# A minibinder against the toxin RelE

The target is the addiction module toxin RelE from Pseudomonadota.

Target sequence: MKLIWTPEAEKDRLDVLDYIAVDDPAAALRMNRVFQLAAERAATFPMAARAGDVPGTRELIPHPHYRLVYQIKGEAVWILGIIHTARQWPPAGDGTS

Starting binder sequence: DALEEAFEEIVEMARKNGLTEPNLVSASSDGYMLMVENENAKFLVIIRQDEDGEITYRVIPVD

Modelled complex:
């Protein structure tokens, strides 16, 4: 399937890499590759991941500290965000209650 | 705009310091992470634009 990163997911990706690069720039580069490969895997096998916490989404855990959230929409996989596993998800502004 | 001008400044800085043209690592609507290097050194350059439109730069040696 086609792979599309939302603007929000692109910002999440850069925020994570920026955070890591402060102390370990080589690790930031490795994480960037991890995120890209995970997104490509989601586009290749869209139904393989389990349902996410938000209805209509799916989640991959490409690294113990980060989840990649996506949805299948039309002929594409849309990367919606990257969240830290210790952080609350979904965000309150997107929540049901 | 300011973010595009910031990118062009990094291109000029890289040239003046004998480094490669910036290689794009990651981009968003509010910033870039770029790599500049020569045979002896690599640097990550992080450009961010905050909510007020202000540009910040960070240059981090990779090795």
């Amino acid at each position: 399937m086609k792979l599309i990163w939302t603007p929000e997911a692109e910002k999440d990706r850069l925020d994570v890499l920026d955070y890591i690069a402060v102390d370990d720039p080589a690790a930031a580069l490795r994480m960037n590759r991890v995120f890209q490969l995970a997104a490509e895997r989601a586009a290749t096998f869209p139904m393989a991941a389990r349902a996410g916490d938000v209805p209509g989404t799916r989640e991959l855990i490409p690294h113990p500290h980060y989840r990649l959230v996506y949805q299948i929409k039309g002929e594409a996989v849309w990367i919606l965000g990257i969240i830290h596993t210790a952080r609350q998800w979904p965000p309150a502004g997107d929540g049901t209650s | 705009d300011a973010l595009e001008e910031a990118f062009e400044e990094i291109v000029e800085m890289a040239r003046k310091n004998g480094l490669t043209e910036p290689n794009l690592v990651s981009a968003s609507s509010d910033g870039y992470m770029l790599m500049v290097e020569n045979e002896n050194a690599k640097f990550l350059v992080i450009i961010r634009q905050d909510e007020d439109g202000e540009i910040t730069y960070r240059v981090i040696p990779v090795d």

Every structure and outcome here comes from computational prediction, with no experimental measurement of binding.

## Strand 1 and the binder's arginines

Candidate 1. With the starting binder as the baseline, what do V25L and S28N on its strand 1 do?

Result: The modelled interface deteriorates sharply, and no reliable pose remains. In the baseline, V25 rests on target L29 and N32 and makes a backbone hydrogen bond to N32, while S28 fits against target E10, K11 and L14. Both replacements are larger, so crowding at either site is plausible.

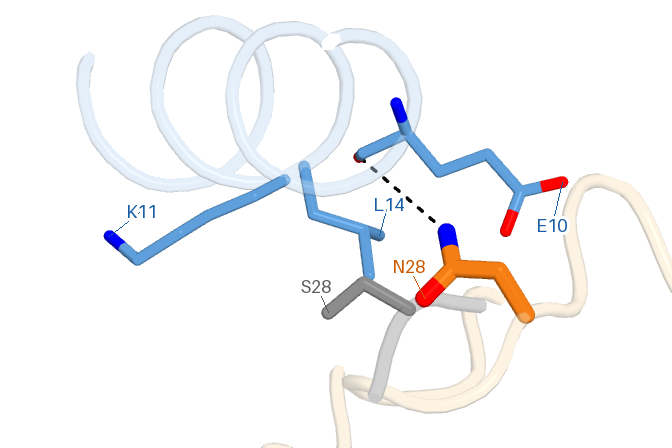
S28N beside target E10, K11 and L14, with the old side chain gray, the new one orange and target residues blue. Only one of the repeated predictions is pictured each time, with dashes for its possible hydrogen bonds; some don't hold up in repeat predictions, and the text doesn't count them.

Candidate 2. What follows from Y32W, R48W, R58Y and V62L in the binder?

Result: The set is predicted to be severely damaging, leaving the binder's placement uncertain. R48 forms salt bridges with target D15 and D18, and R58 also pairs with D18. Aromatic rings cannot supply that positive charge, a likelier cause than the changes at binder Y32 and V62, which only graze the target.

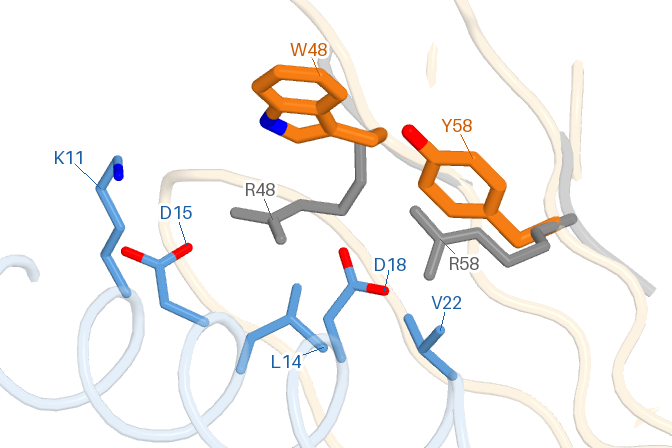
R48W and R58Y overlaid on the baseline pose, near target K11, L14, D15 and D18.

Candidate 3. How does the binder fare with L24Q on strand 1 and R58K on strand 4?

Result: The modelled interface improves, and this candidate becomes the baseline. Lysine keeps the positive charge and the salt bridge to target D18, while binder position 24 has no stable contact before or after. The contacts do not explain the gain.

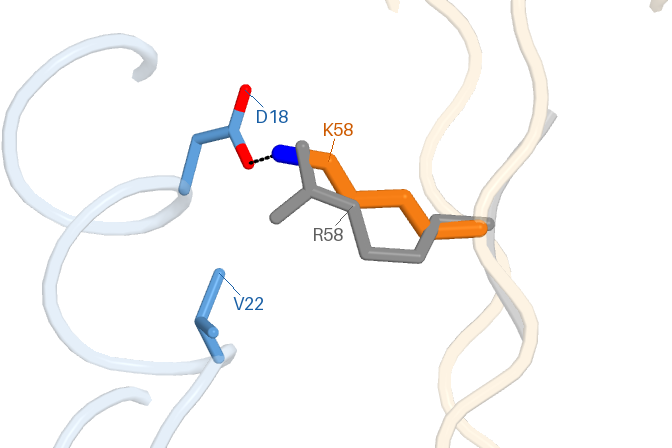
R58K with target D18 and V22.

Candidate 4. What is the effect of A27D, S28N, R48D and P61K?

Result: Together they are predicted to be highly damaging, with no dependable pose. R48D puts a negative charge where arginine paired with target D15 and D18, probably turning attraction into repulsion. S28N again enlarges a closely packed residue. Binder A27 and P61 only brush target E10 and P25, respectively.

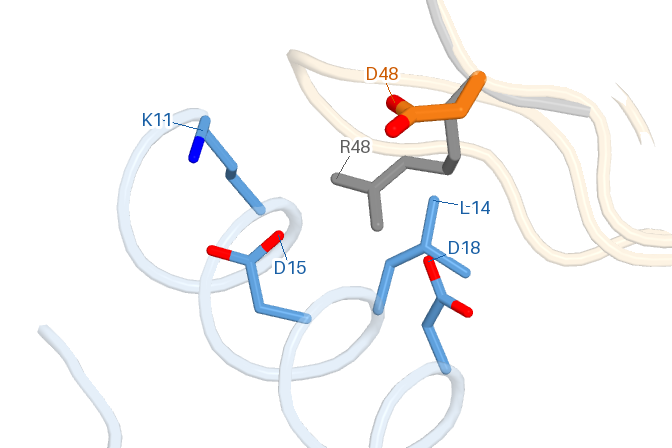
R48D superposed on the baseline pose, beside target K11, L14, D15 and D18.

## Strands 2 to 4

Candidate 5. What happens with G31I, L44Y, K58P and P61L?

Result: The modelled interface deteriorates so far that the binder has no credible placement. K58P removes a salt bridge to target D18 and puts proline, which lacks a backbone NH, into a strand. L44Y brings a bulky ring to where leucine meets target P25. Either could be responsible, as could the changes at binder G31 and P61, which lie lightly against the target.

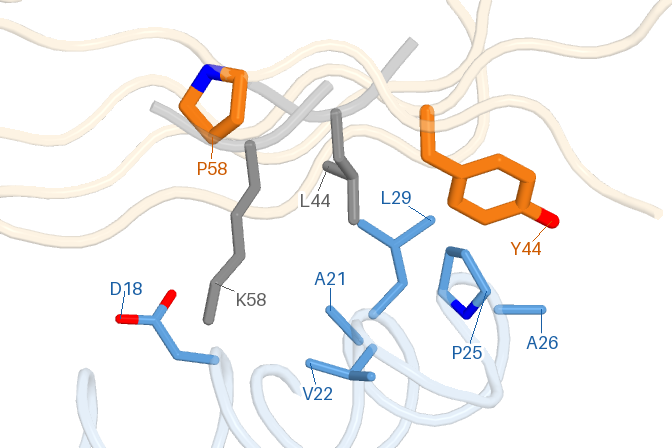
L44Y and K58P with target D18, A21, V22, P25 and L29.

Candidate 6. How do G31E on strand 2 and I60L on strand 4 affect the design?

Result: The pair is predicted to be very damaging, and the pose becomes unreliable. Binder I60 sits on target A21 and P25, and leucine preserves its size and hydrophobicity. Suspicion therefore falls more on G31E, which adds bulk and charge next to target L14 and removes glycine's backbone freedom.

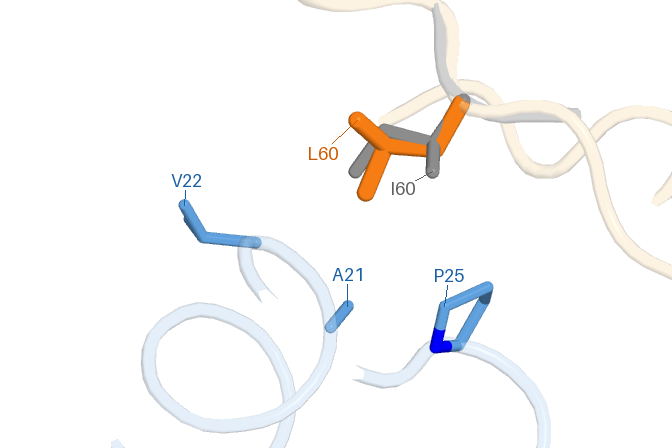
I60L placed on the baseline pose, near target A21, V22 and P25.

Candidate 7. What comes of Y32F, M35F, I46V and I60V?

Result: The modelled interface deteriorates, though the binder keeps a pose. V60 still meets target P25 but no longer packs against A21, consistent with a side chain that is too short. Binder F32, F35 and V46 retain their contacts with target L14, L29 and D18, respectively. The lost packing is the visible difference, but may not be the whole cause.

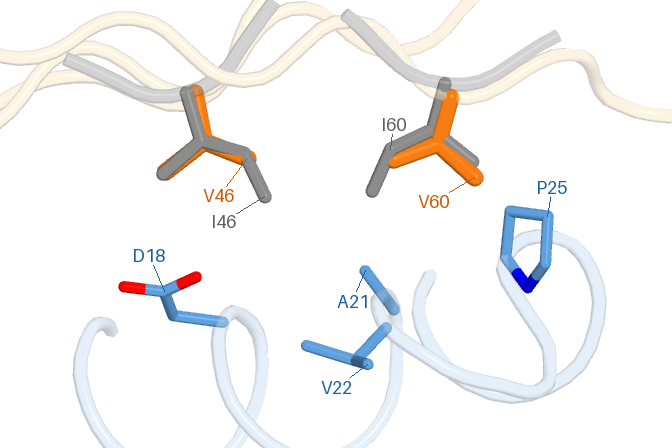
I60V and I46V with target D18, A21, V22 and P25.

Candidate 8. What does the binder make of S26V together with R48L?

Result: These substitutions are predicted to be strongly damaging, and no trustworthy pose emerges. Leucine might preserve R48's packing on target L14, but cannot pair with D15 or D18. Valine also adds a branch where binder S26 skims target R13, L14, L17 and N32, so lost charge is only one possible explanation.

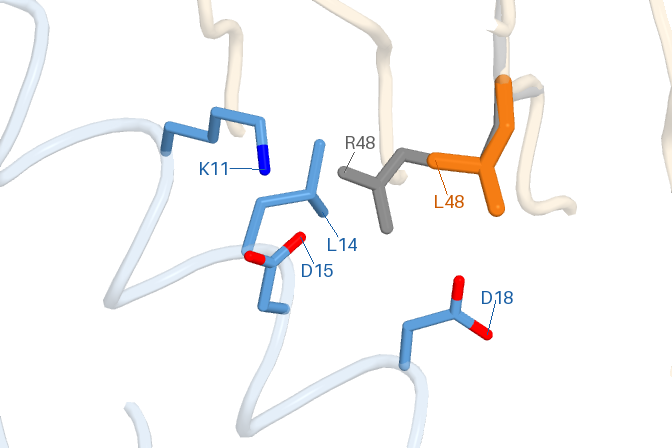
R48L overlaid on the baseline pose, with target K11, L14, D15 and D18.

## Strand 1 and the surrounding positions

Candidate 9. What do V25H on strand 1 and P61Q on strand 4 do?

Result: The modelled interface deteriorates drastically, leaving the pose undetermined. Histidine is larger and more polar than valine, and may fit poorly against target L29 and N32, disturbing the backbone hydrogen bond. Binder P61 has only a glancing contact with target P25, but replacing it could alter the strand's shape.

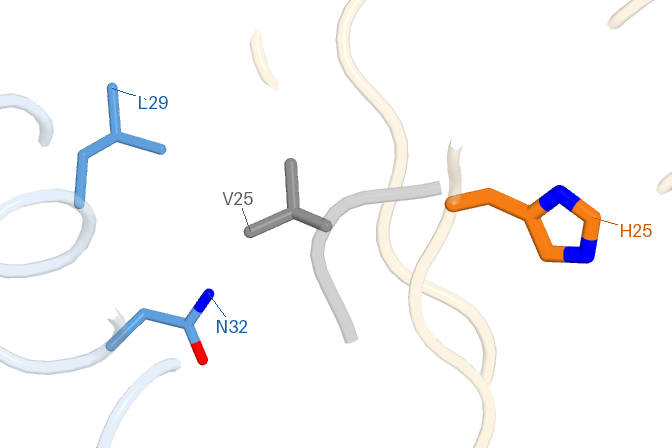
V25H superposed on the baseline pose, beside target L29 and N32.

Candidate 10. How does the design respond to A27R, S28H, L44N and I46R?

Result: The combination is predicted to be severely damaging, with no convincing placement. Histidine may crowd target E10, K11 and L14, while L44N makes the contact with target P25 polar. Arginine at binder position 46 could in principle pair with target D18, where isoleucine packs, but any such benefit fails to rescue this set.

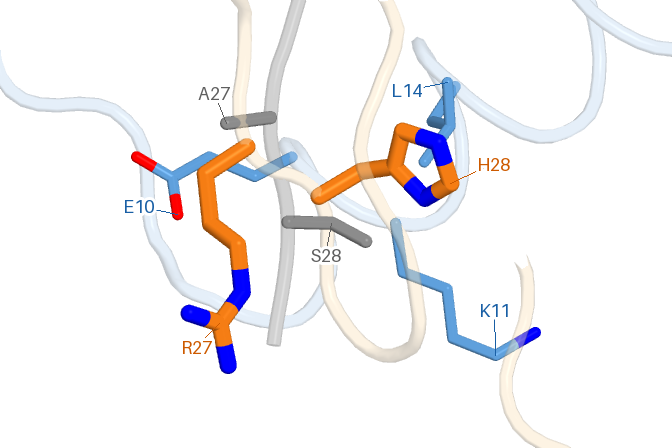
S28H and A27R laid on the baseline pose, near target E10, K11 and L14.

Candidate 11. What is the outcome of P22I, S28A, K42M and I60L?

Result: The set is predicted to be advantageous, and the new baseline carries it along with L24Q and R58K. Binder A28 keeps serine's contacts with target E10, K11 and L14, suggesting that small size matters more than the hydroxyl. L60 still rests on target A21 and P25, which strengthens the case against G31E in candidate 6.

Binder M42 now grazes target L29, binder V62 shifts its packing from target P25 to A26, and I22 has no stable contact. No single substitution can be credited with the gain.

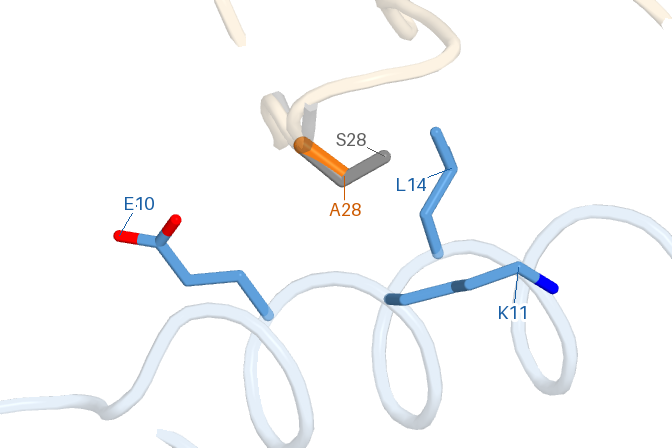
S28A with target E10, K11 and L14.

Candidate 12. What changes with A27N on strand 1 and Y32H on strand 2?

Result: Both are predicted to be tolerated, with no clear gain, so the baseline stays. Binder positions 27 and 32 still only brush target E10 and L14, respectively, which may explain their latitude. Binder M33 gains packing on target L14 without shifting the outcome.

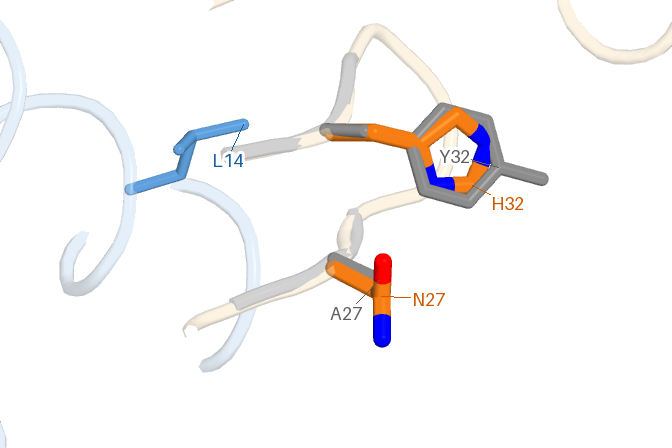
A27N and Y32H with target L14.

Candidate 13. How do I10A in the binder's first helix and S26A on strand 1 fare?

Result: The modelled interface is essentially unchanged, and neither substitution is kept. Binder position 10 has no lasting target contact in either form. Alanine at 26 gives up a faint contact with target R13 but stays near L14, L17 and N32, so the serine hydroxyl appears dispensable.

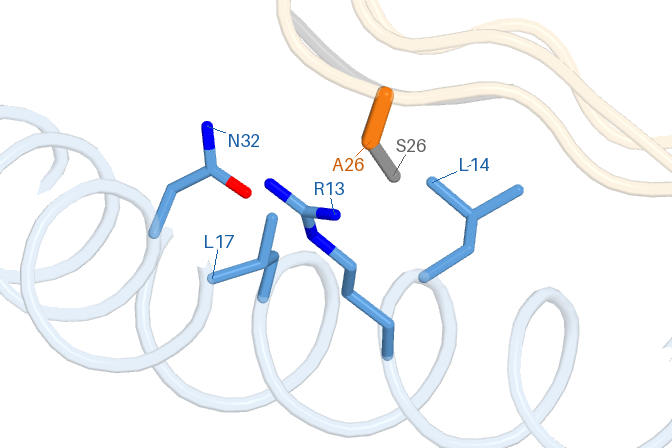
S26A with target R13, L14, L17 and N32.

## The loops and the sheet face

Candidate 14. What follows from A27G, Y32F, L60K and V62D?

Result: The modelled interface deteriorates. Binder D62 loses valine's packing on target A26 and L29, and K60 lies against target V22 and P25 instead of A21 and P25. Charged residues probably suit this nonpolar patch poorly, and new packing of binder M42 on target L29 does not compensate. G27 and F32 keep their light contacts, though they may also contribute.

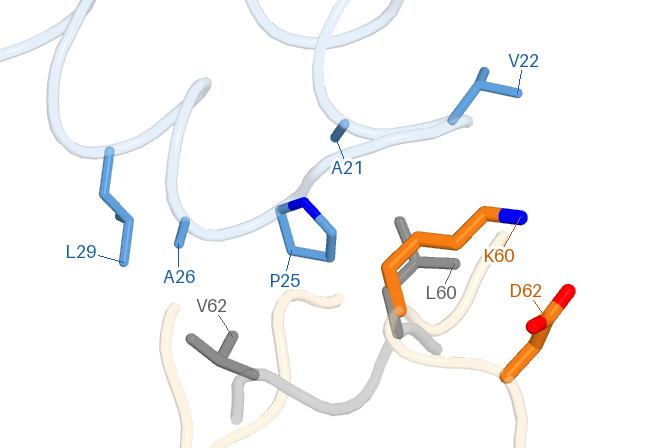
L60K and V62D with target A21, V22, P25, A26 and L29.

Candidate 15. What do S26G, A28L, M42Y and I46V do to the design?

Result: They are predicted to be highly damaging, and the binder has no reliable pose. Leucine may be too large for the spot that binder A28 occupies against target E10, K11 and L14. Glycine could also loosen strand 1, and Y42 adds bulk near target L29. I46V kept its contact with target D18 in candidate 7, making it a weaker suspect.

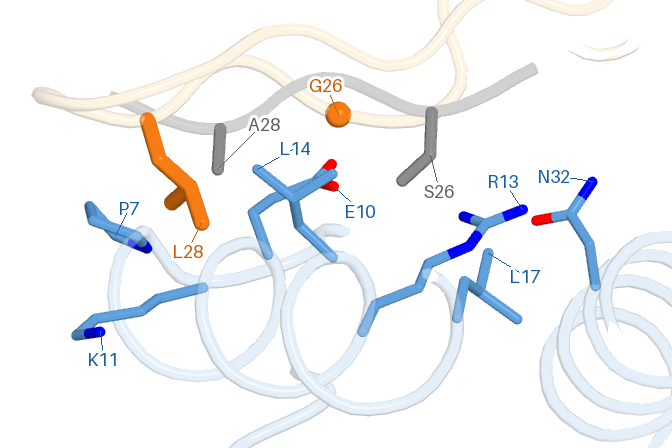
A28L and S26G with target E10, K11, R13, L14, L17 and N32.

Candidate 16. What happens with the binder substitutions E21D, S26A, A27S and I46V?

Result: The set is predicted to be tolerated, and the baseline stands. V46 still packs against target D18, binder positions 26 and 27 remain in light contact, and D21 has no stable partner. This suggests that I46V is not the main problem in candidates 7 and 15.

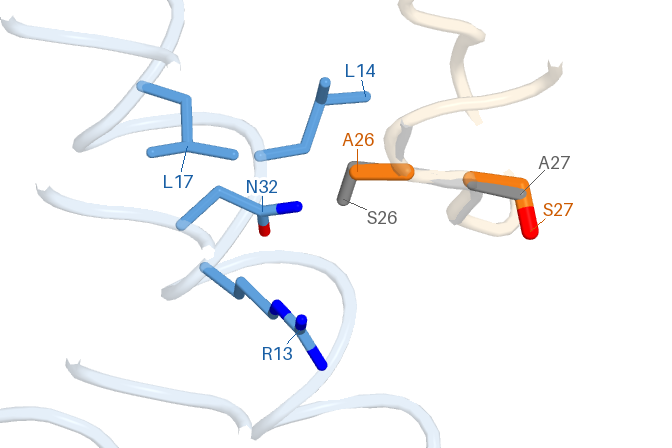
S26A and A27S with target R13, L14, L17 and N32.

Candidate 17. How does the binder fare with D30W in a loop and L44F, I46L and R48A on strand 3?

Result: The modelled interface deteriorates severely, with no dependable placement. D30W removes the salt bridge to target K11, and R48A removes those to D15 and D18. Both also relieve a nearby like charge, evidently without enough benefit. F44 and L46 reshape side chains that meet target P25, L29 and D18, so packing may suffer too.

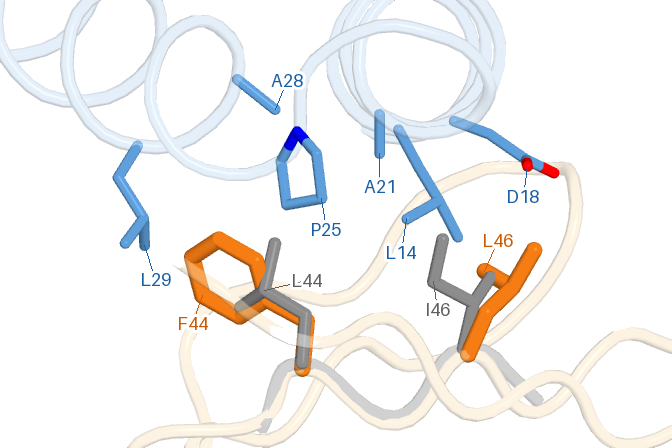
L44F and I46L overlaid on the baseline pose, near target L14, D18, P25 and L29.

Candidate 18. What is the effect of V25Y and A28F on strand 1?

Result: The pair is predicted to be very damaging. Y25 loses valine's packing on target L29 and N32 and the backbone hydrogen bond, while F28 meets target E10, R13 and L14 instead of E10, K11 and L14. The D30 salt bridge to target K11 and the M35 contact with target L29 disappear.

Binder Q24 now packs on target L29, S26 hydrogen-bonds to target N32, and S29 bonds to the backbone of target P7. The rings seem to push the strand into a different, less favorable arrangement.

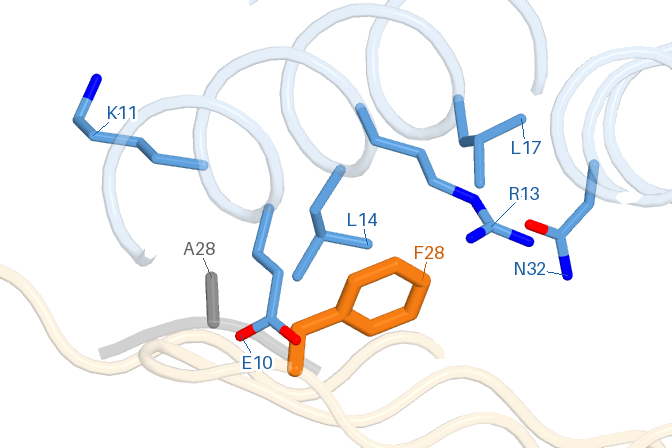
A28F with target E10, K11, R13, L14, L17 and N32.

## The whole interface

The best design is candidate 11, which carries P22I, L24Q, S28A, K42M, R58K and I60L. It improves on the start in the predictions, and its interface is modelled with confidence.

Final binder sequence: DALEEAFEEIVEMARKNGLTEINQVSAASDGYMLMVENENAMFLVIIRQDEDGEITYKVLPVD

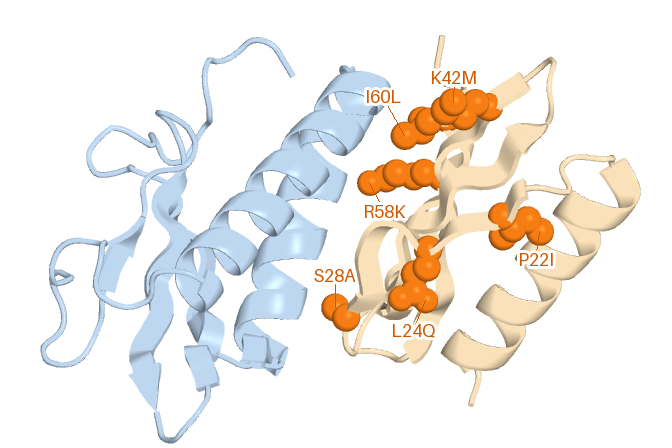
The final complex, with the target pale blue, the binder pale orange and side chains that differ from the start shown as orange spheres.

The predictions favor a binder sheet that matches both the charged and the nonpolar parts of RelE's helical surface. In the charged part, they favor binder R48 facing target D15 and D18, a positive residue at 58 facing D18, and D30 paired with target K11. Binder position 28 is best kept small, as alanine or serine, against target E10, K11 and L14.

For packing, they favor valine at binder position 25, beside target L29 and N32, with its backbone hydrogen bond intact. Medium-sized hydrophobic side chains cover the rest: M33 on target L17, M35 on L29, L44 on P25 and L29, isoleucine or valine at 46 on D18, leucine or isoleucine at 60 on A21 and P25, and V62 on A26 and L29. Binder positions 26, 27 and 32 accept some modest changes.

The predictions disfavor larger residues at binder positions 25 and 28, loss of positive charge at 48 or 58, and charged residues at 60 and 62. Candidates replacing G31, L44 or P61 also fare badly. Because every candidate combines substitutions, these preferences are inferred from patterns across the series.